The target is an acetyltransferase from Propioniciclava, or possibly one domain of it. The site is an acid-rich surface of helices, loops and a short stretch of strand, with a few hydrophobic side chains among the charges. Facing it is a 63-residue minibinder made of two helices.

Target sequence: MAGMTDLHEILGALRPYVRQGAYVVVTTQTPPDIVYHARIVEDEGTTLVLDQAIADEYHLTYEGVFGWITLEAHTSLQAVGITAAVSNALARVGLSCNVLAGYYHDHLLVPLDSVEEALGVLGGLGE

Starting binder: SEKEALRKNLERNKESQERNKKNVARFIKEEPELVDDYIFQVMKRAGELFEKAIKRLEELLAQ

Predicted complex (target, then binder):
Amino acid sequence: MAGMTDLHEILGALRPYVRQGAYVVVTTQTPPDIVYHARIVEDEGTTLVLDQAIADEYHLTYEGVFGWITLEAHTSLQAVGITAAVSNALARVGLSCNVLAGYYHDHLLVPLDSVEEALGVLGGLGE
Amino acid sequence: SEKEALRKNLERNKESQERNKKNVARFIKEEPELVDDYIFQVMKRAGELFEKAIKRLEELLAQ
Repeated sequence: MAGMTDLHEILGALRPYVRQGAYVVVTTQTPPDIVYHARIVEDEGTTLVLDQAIADEYHLTYEGVFGWITLEAHTSLQAVGITAAVSNALARVGLSCNVLAGYYHDHLLVPLDSVEEALGVLGGLGE
Repeated sequence: SEKEALRKNLERNKESQERNKKNVARFIKEEPELVDDYIFQVMKRAGELFEKAIKRLEELLAQ
């Protein structure tokens, strides 16, 4: 059901919201009993998305520090093109984007030092 | 080693902090009328987070 007109309307109503804090992505074969926001079990180890402060206290290495942007508008798991449009727009300005697909919202991890630029890009998508 | 992760994390944070400082300086120079804007406050908040992380990492490394 998601046609071209529907996609443009959705992109203009994403309402990105910055979740306060600094976040990191780590991997470990022996995950400690710590608070995390997301967990993915892989053959090479367990990926955790967690607060930077917790990772540092537990001596977990990360490659980058991320800001967290939640798309406040409820996104349909059946909607076509939202992730592609968001990721493509960020890629055009050289920003990587890690998408976490929640039940109610999509969430984006972008470099913490680039959250302001990401917000500008996302704000322009409905124009 | 036990502190190798902390040293790598410290280096990563210092690199990111430097980029954020350059972005802030550029924004102030190029968009001085927008320094009270939400977007600028996001940049300032990021700087505060890097400072906090670097301070804590240095404390942990000194233990």

The binder's first helix runs past target residues H59 to G64 and on toward D113. Its second helix crosses target L119, E116 and L112 and ends beside D56 and E57. Every structure and binding outcome here comes from computational prediction, not measurement.

Each variant is compared with the parent, the best design up to that point. Mutations always refer to the binder.

## Variant 1: positions 6, 12 and 53

L6->N + R12->F + A53->N ranks far worse than the starting design. Binder R12 makes a salt bridge and a backbone hydrogen bond with target E63. Phenylalanine lies along the same loop but can form neither, a plausible cost. The new asparagines at 6 and 53 hydrogen-bond to target H59 and Q52, without rescuing the combination.

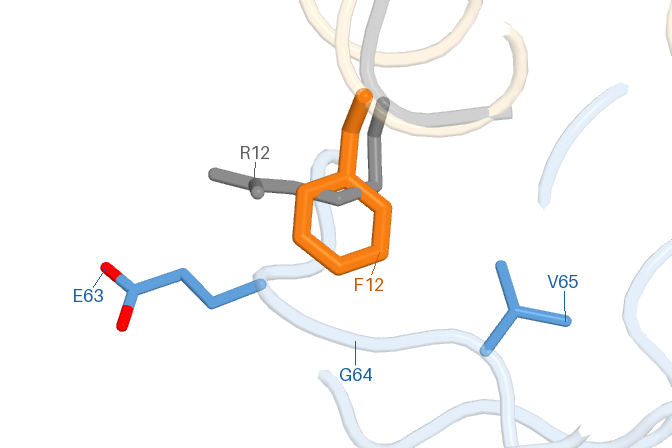
R12->F beside target E63, G64 and V65, with the old side chain gray, the new one orange and the target blue. Here and below, any dashes link polar atoms that lie close in one sampled model; a bond that most other predictions lack is treated as absent in the text.

## Variant 2: positions 2 and 31

E2->K + E31->R ranks better and becomes the parent. The contacts do not explain why: binder position 2 keeps its backbone hydrogen bond to target H59, and position 31 has no lasting contact before or after. Both mutations turn a negative charge positive, which may suit such an acidic target.

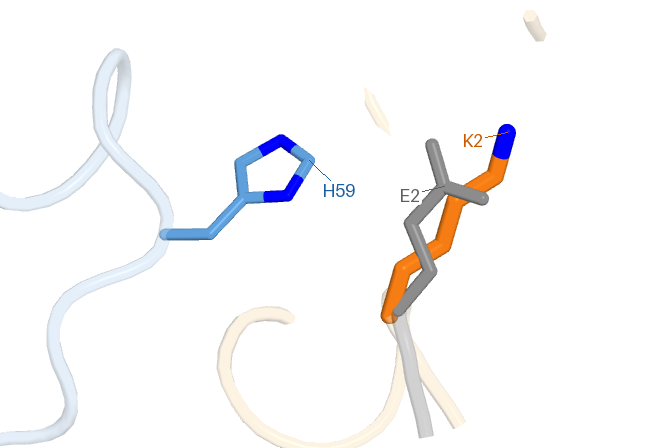
E2->K next to target H59.

## Variant 3: positions 5, 50 and 53

With A5->Y + F50->L + A53->Q, the model finds binding far less likely. Binder Y5 stays against target H59, while the smaller L50 keeps target L112 but lets go of V65 and D113. Binder Q53 gains a hydrogen bond to target D56, yet the nearby salt bridge from binder R56 to target E57 disappears. The longer side chain at 53 may disturb this end of the helix.

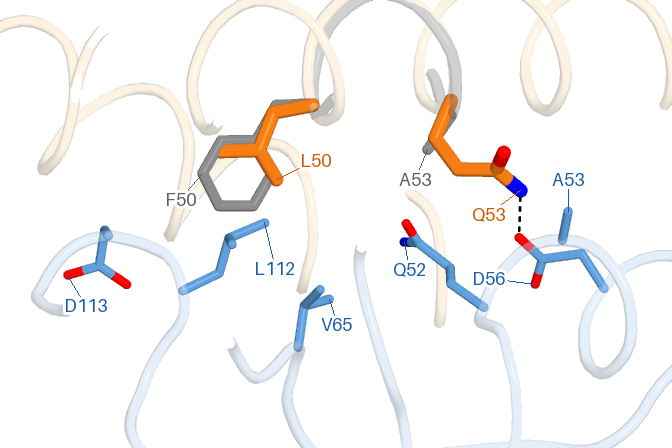
F50->L and A53->Q among target Q52, A53, D56, V65, L112 and D113.

## Variant 4: positions 45, 57 and 60

R45->Q + L57->I + L60->R ranks worse. Binder position 45 only grazes the target to begin with, and I57 touches target D56 as leucine did. Binder L60 rests on target D56 and E57, whereas arginine reaches only E57 and forms no salt bridge. Binder R56 also switches from target E57 to D56. Placing a positive charge near acids does not guarantee a pairing.

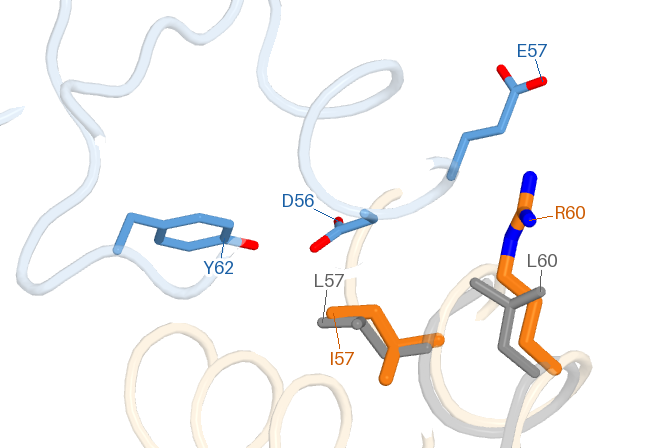
L60->R and L57->I near target D56, E57 and Y62.

## Variant 5: positions 45 and 50

R45->D + F50->Y is far less likely to bind, by the model. Binder Y50 adds a hydrogen bond to the backbone of target D113 but loses V65, and the whole binder shifts. Binder D45, like the arginine before it, just brushes target Q20. Its reversed charge could be unwelcome on this acidic surface, though the two effects cannot be separated.

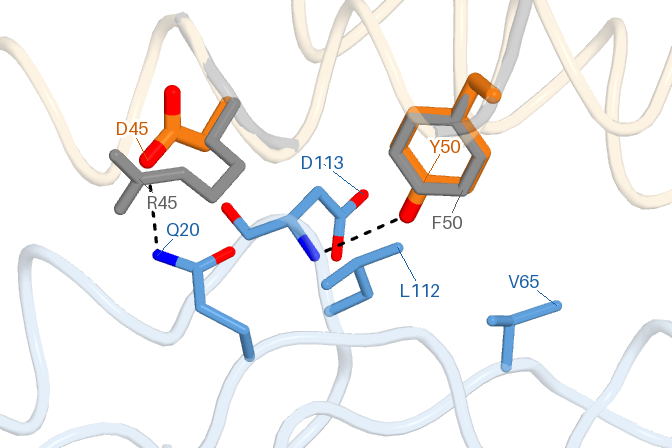
F50->Y and R45->D with target Q20, V65, L112 and D113.

## Variant 6: positions 9, 56 and 57

N9->L + R56->N + L57->R ranks far worse, and the model can no longer place the binder reliably. In the parent, binder N9 hydrogen-bonds to target D56 and the backbone of L60 and Y62. Leucine is similar in size but has no amide to make those bonds. The other mutations remove the arginine paired with target E57 and the leucine against target D56, so several supports go at once.

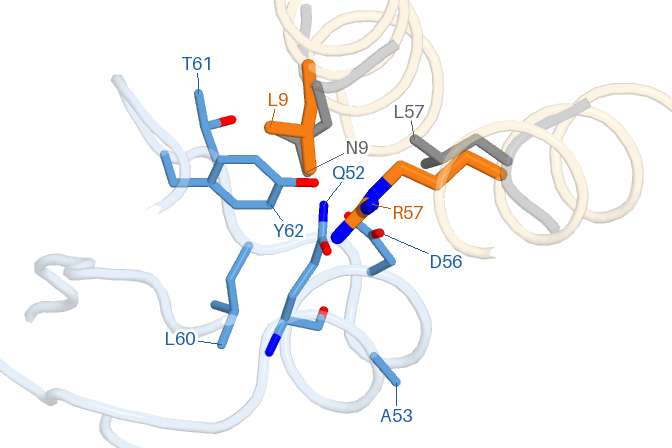
N9->L and L57->R laid onto the parent's pose, near target Q52, D56, L60, T61 and Y62.

## Variant 7: positions 19 and 57

R19->I + L57->D also ranks far worse, with no dependable placement on the target. Isoleucine cannot reproduce the salt bridge from binder R19 to target D113. In the parent's pose, aspartate at 57 would face target D56, putting like charges together. Either change could be responsible.

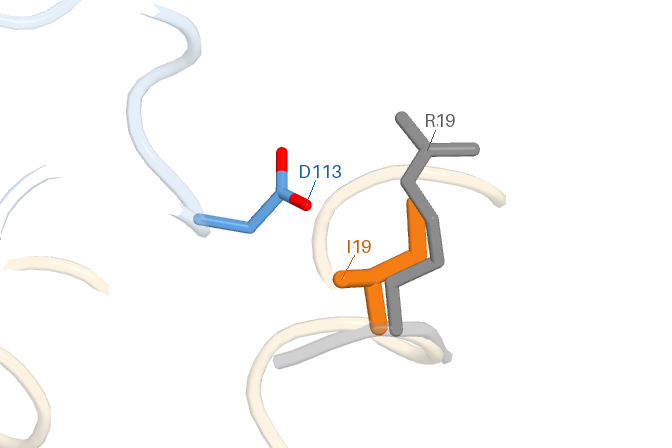
R19->I laid onto the parent's pose beside target D113.

## Variant 8: positions 5 and 50

A5->I + F50->Y lowers the modelled likelihood of binding. Binder I5 touches target H59 as alanine did, and Y50 again trades target V65 for a hydrogen bond to the D113 backbone. Along the first helix, binder K8 leaves target T61, and R12 takes over from N9 in bonding to the backbone of target Y62. These exchanges point to no clear cause.

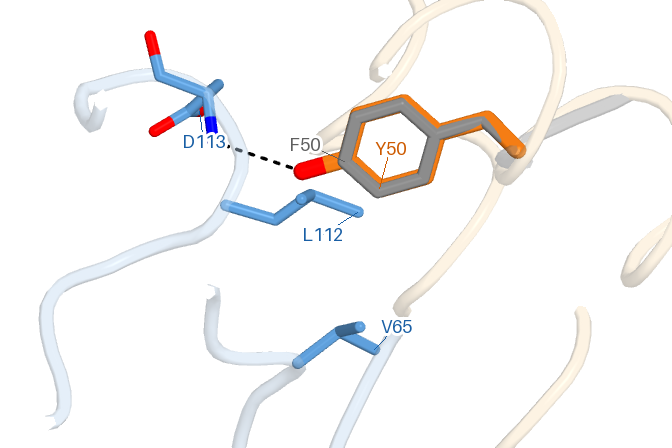
F50->Y with target V65, L112 and D113.

## Variant 9: positions 43, 45 and 49

For M43->I + R45->E + L49->F, the ranking is far worse. Binder I43 keeps methionine's contact with target E116. Binder L49 fits between target G21, A22 and L112, but the larger phenylalanine leans toward Q20 and loses L112. That poorer fit may matter, as may another acid at the peripheral position 45.

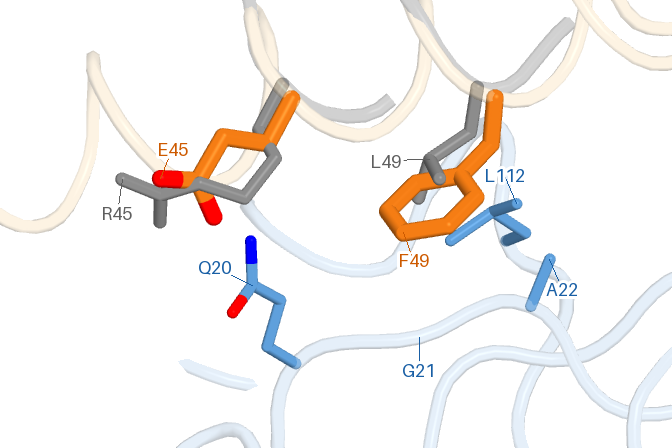
L49->F and R45->E beside target Q20, G21, A22 and L112.

## Variant 10: positions 2 and 5

The model rates K2->E + A5->H far less likely to bind. The contacts look richer and do not account for the drop: binder E2 now rests against target H59, and H5 adds packing and a hydrogen bond with target T61. Restoring the negative charge at position 2 may contribute, but histidine could also be at fault.

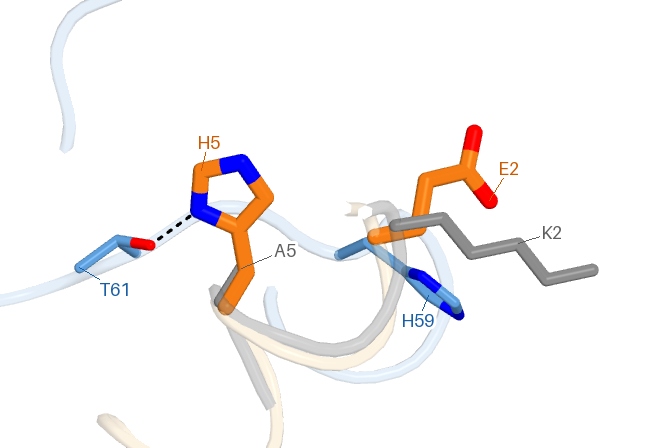
A5->H and K2->E next to target H59 and T61.

## Variant 11: positions 5, 8 and 38

A5->L + K8->V + Y38->V ranks worse. Binder position 5 moves from target H59 to T61, which the short V8 now hardly reaches. Valine at 38 gives up tyrosine's light contact with target V18 and L119. Binder R12 also loses its salt bridge to target E63, suggesting that changes along a helix can unsettle an unmutated neighbor.

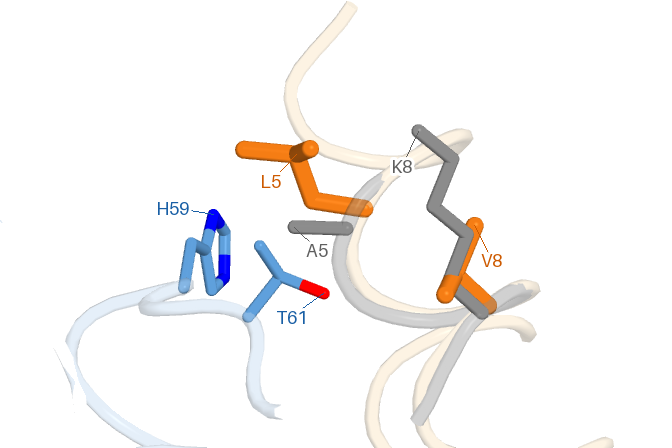
A5->L and K8->V near target H59 and T61.

## Variant 12: positions 42, 50 and 57

V42->Y + F50->L + L57->I ranks about level with the parent, which stays in place. Binder V42 touches target V115, and tyrosine extends that coverage to the hydrophobic V18 and L119. Binder L50 again keeps only target L112, while I57 holds on to D56. A gain at 42 may offset a loss at 50, or each may matter little.

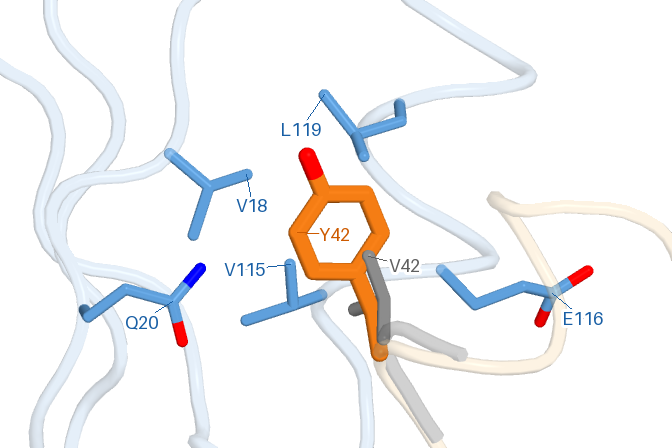
V42->Y among target V18, Q20, V115, E116 and L119.

## Variant 13: positions 5, 20 and 43

A5->I + N20->H + M43->I is more likely to bind, by the model, and is carried forward as the new parent. Binder N20 only skims target D113, whereas histidine lies against it and hydrogen-bonds to E116. Nearby, binder N23 gains a hydrogen bond to target S114, and F27 settles against target E116 and E117.

Binder I5 and I43 keep their predecessors' partners, target H59 and E116, while a few contacts elsewhere lapse, including binder F50 with target V65. Closer engagement around H20 is a reasonable explanation, but no variant tests that mutation alone.

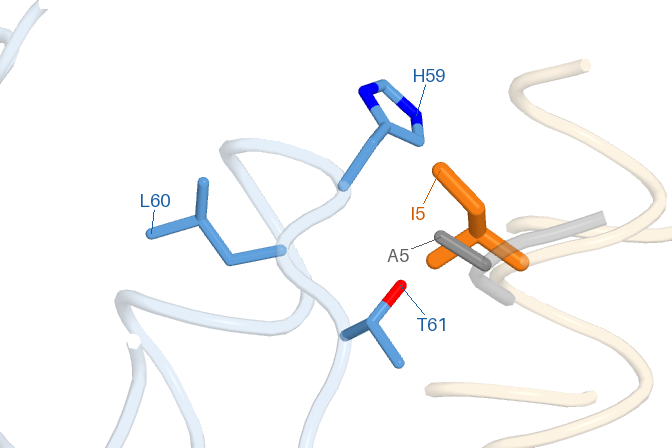
A5->I beside target H59, L60 and T61.

## Variant 14: positions 9, 39 and 57

N9->M + I39->Y + L57->M ranks far worse than the new parent, and its position on the target is uncertain. Methionine cannot supply the hydrogen bonds from binder N9 to target D56 and the L60 backbone. Tyrosine also adds bulk where binder I39 meets target E116 and L119, and a more flexible chain replaces the leucine against target D56.

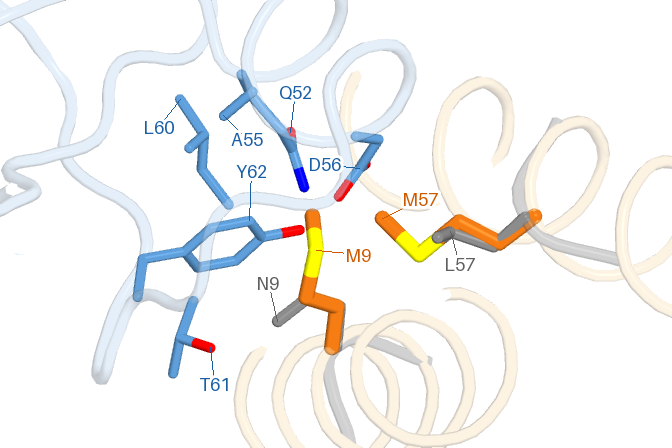
N9->M and L57->M laid onto the parent's pose, near target Q52, D56, L60, T61 and Y62.

## Variant 15: positions 9 and 23

Predicted binding is far less likely with N9->I + N23->H, and no trustworthy pose emerges. Isoleucine removes the hydrogen-bonding amide at binder position 9. Binder N23 bonds to target S114 and the D113 backbone, and histidine's bulkier ring may not fit that geometry. Polar links at both ends of the site are affected together.

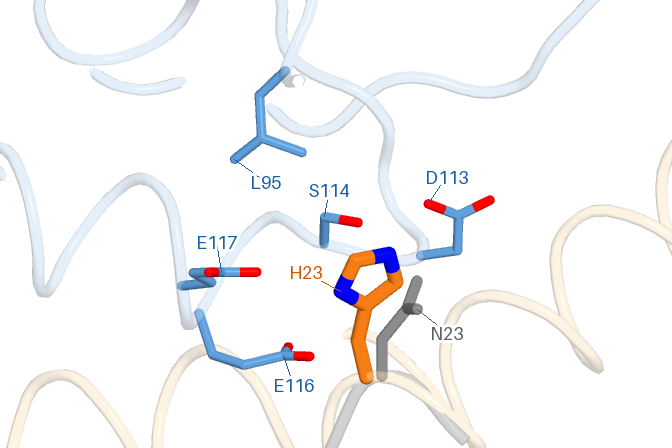
N23->H laid onto the parent's pose, near target D113, S114, E116 and E117.

## Variant 16: positions 34 and 60

L34->E + L60->I ranks worse. Binder L34, in the connecting loop, touches target G120, and binder L60 covers target D56 and E57. Neither replacement keeps a lasting contact, so the interface is trimmed at both ends. Isoleucine branches closer to the backbone than leucine and may lack the reach. Binder R56 again swings from target E57 to D56.

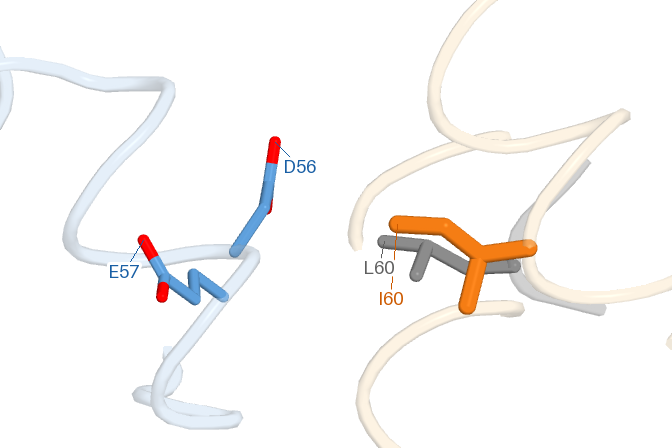
L60->I beside target D56 and E57.

## Variant 17: positions 2, 9 and 49

K2->R + N9->K + L49->E leaves the design far less likely to bind, by the model, and without a reliable pose. Arginine preserves the charge beside target H59. Lysine at 9 could in principle pair with target D56, but it is longer than asparagine and cannot accept a hydrogen bond. Glutamate at 49 would bring a charge into the nonpolar patch of target G21, A22 and L112.

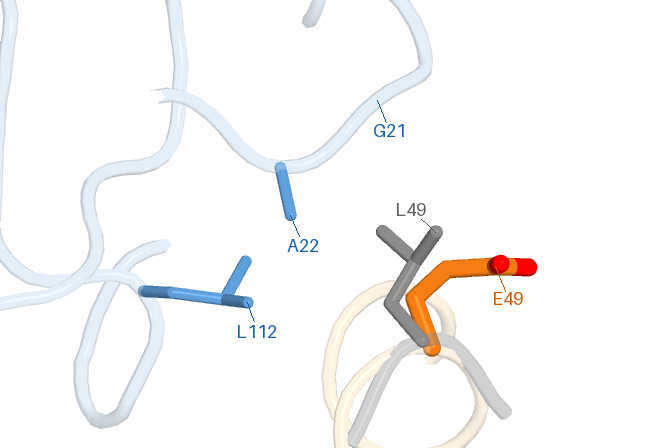
L49->E laid onto the parent's pose against target G21, A22 and L112.

## Variant 18: positions 14 and 50

K14->I + F50->Y leaves the ranking essentially unchanged, and the parent is kept. Binder position 14 stays clear of the target. Binder Y50 retains target L112 and swaps packing against D113 for a hydrogen bond to its backbone. Tyrosine appears tolerable here, perhaps because this parent has no contact with target V65 to lose.

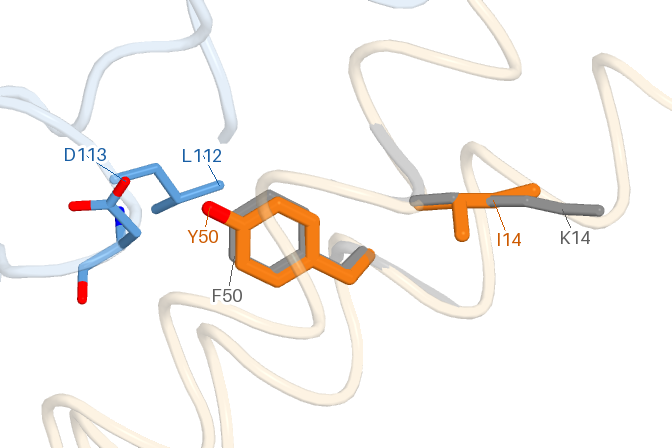
F50->Y and K14->I, with target L112 and D113.

## Variant 19: positions 12 and 57

R12->K + L57->F ranks far worse. Lysine keeps the charge but loses arginine's whole grip on target E63, bonding to the Y62 backbone instead. Arginine's broad, forked tip may be what lets it engage both side chain and backbone. Binder F57 still touches target D56, but binder N9 loses its hydrogen bond to that residue, possibly through crowding.

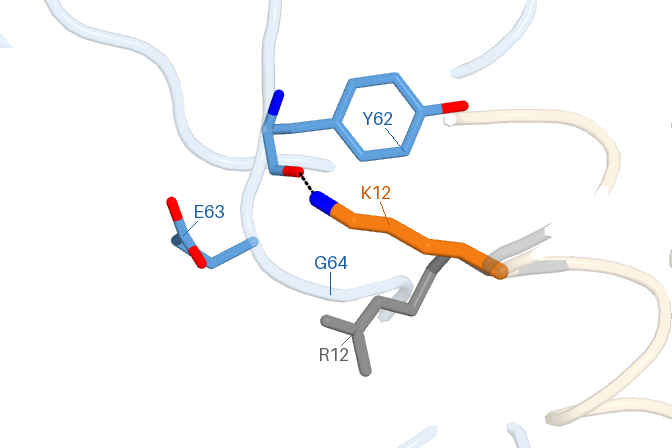
R12->K beside target Y62, E63 and G64.

## What this target wants

The best design is variant 13, carrying E2->K + A5->I + N20->H + E31->R + M43->I. It ranks far better than the start, and its interface is predicted with confidence.

Final binder: SKKEILRKNLERNKESQERHKKNVARFIKERPELVDDYIFQVIKRAGELFEKAIKRLEELLAQ

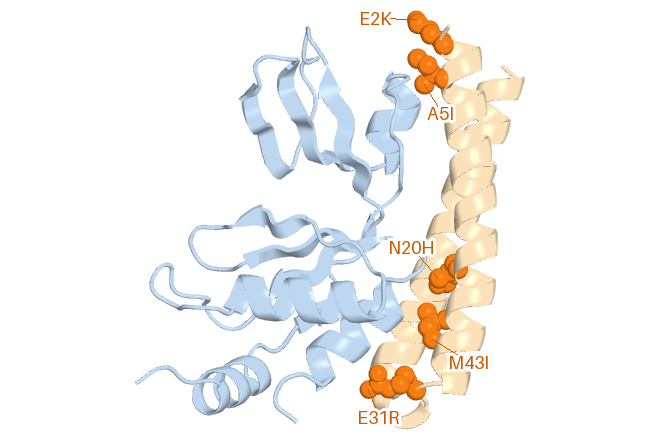
The final complex, with the target pale blue, the binder pale orange and side chains that differ from the start as orange spheres.

Because mutations came in groups, the lessons for single positions are inferences. On the binder's first helix, the predictions favor precisely placed polar side chains. Asparagine at 9 bonds to target D56 and the neighboring backbone, and every variant replacing it loses a reliable pose. Arginine at 12 holds target E63, and the lysine variant does not match it. Binder R19, H20 and N23 engage target D113, S114 and E116, while binder N13, never mutated, bonds to target Q52 and Y62.

On the second helix, the predictions favor hydrophobic side chains of the right size: isoleucine at 39 and 43 against target E116, leucine at 49 against G21, A22 and L112, and leucines at 57 and 60 against D56, with binder R56 paired to target E57. Positions 42 and 50 allow some variation, depending on the rest of the sequence.

The predictions argue against added acids, since every variant introducing one ranks lower, and against larger side chains at binder positions 49 and 53. They also give little reason to chase a new hydrogen bond if it costs an established salt bridge or a well-fitted hydrophobic contact.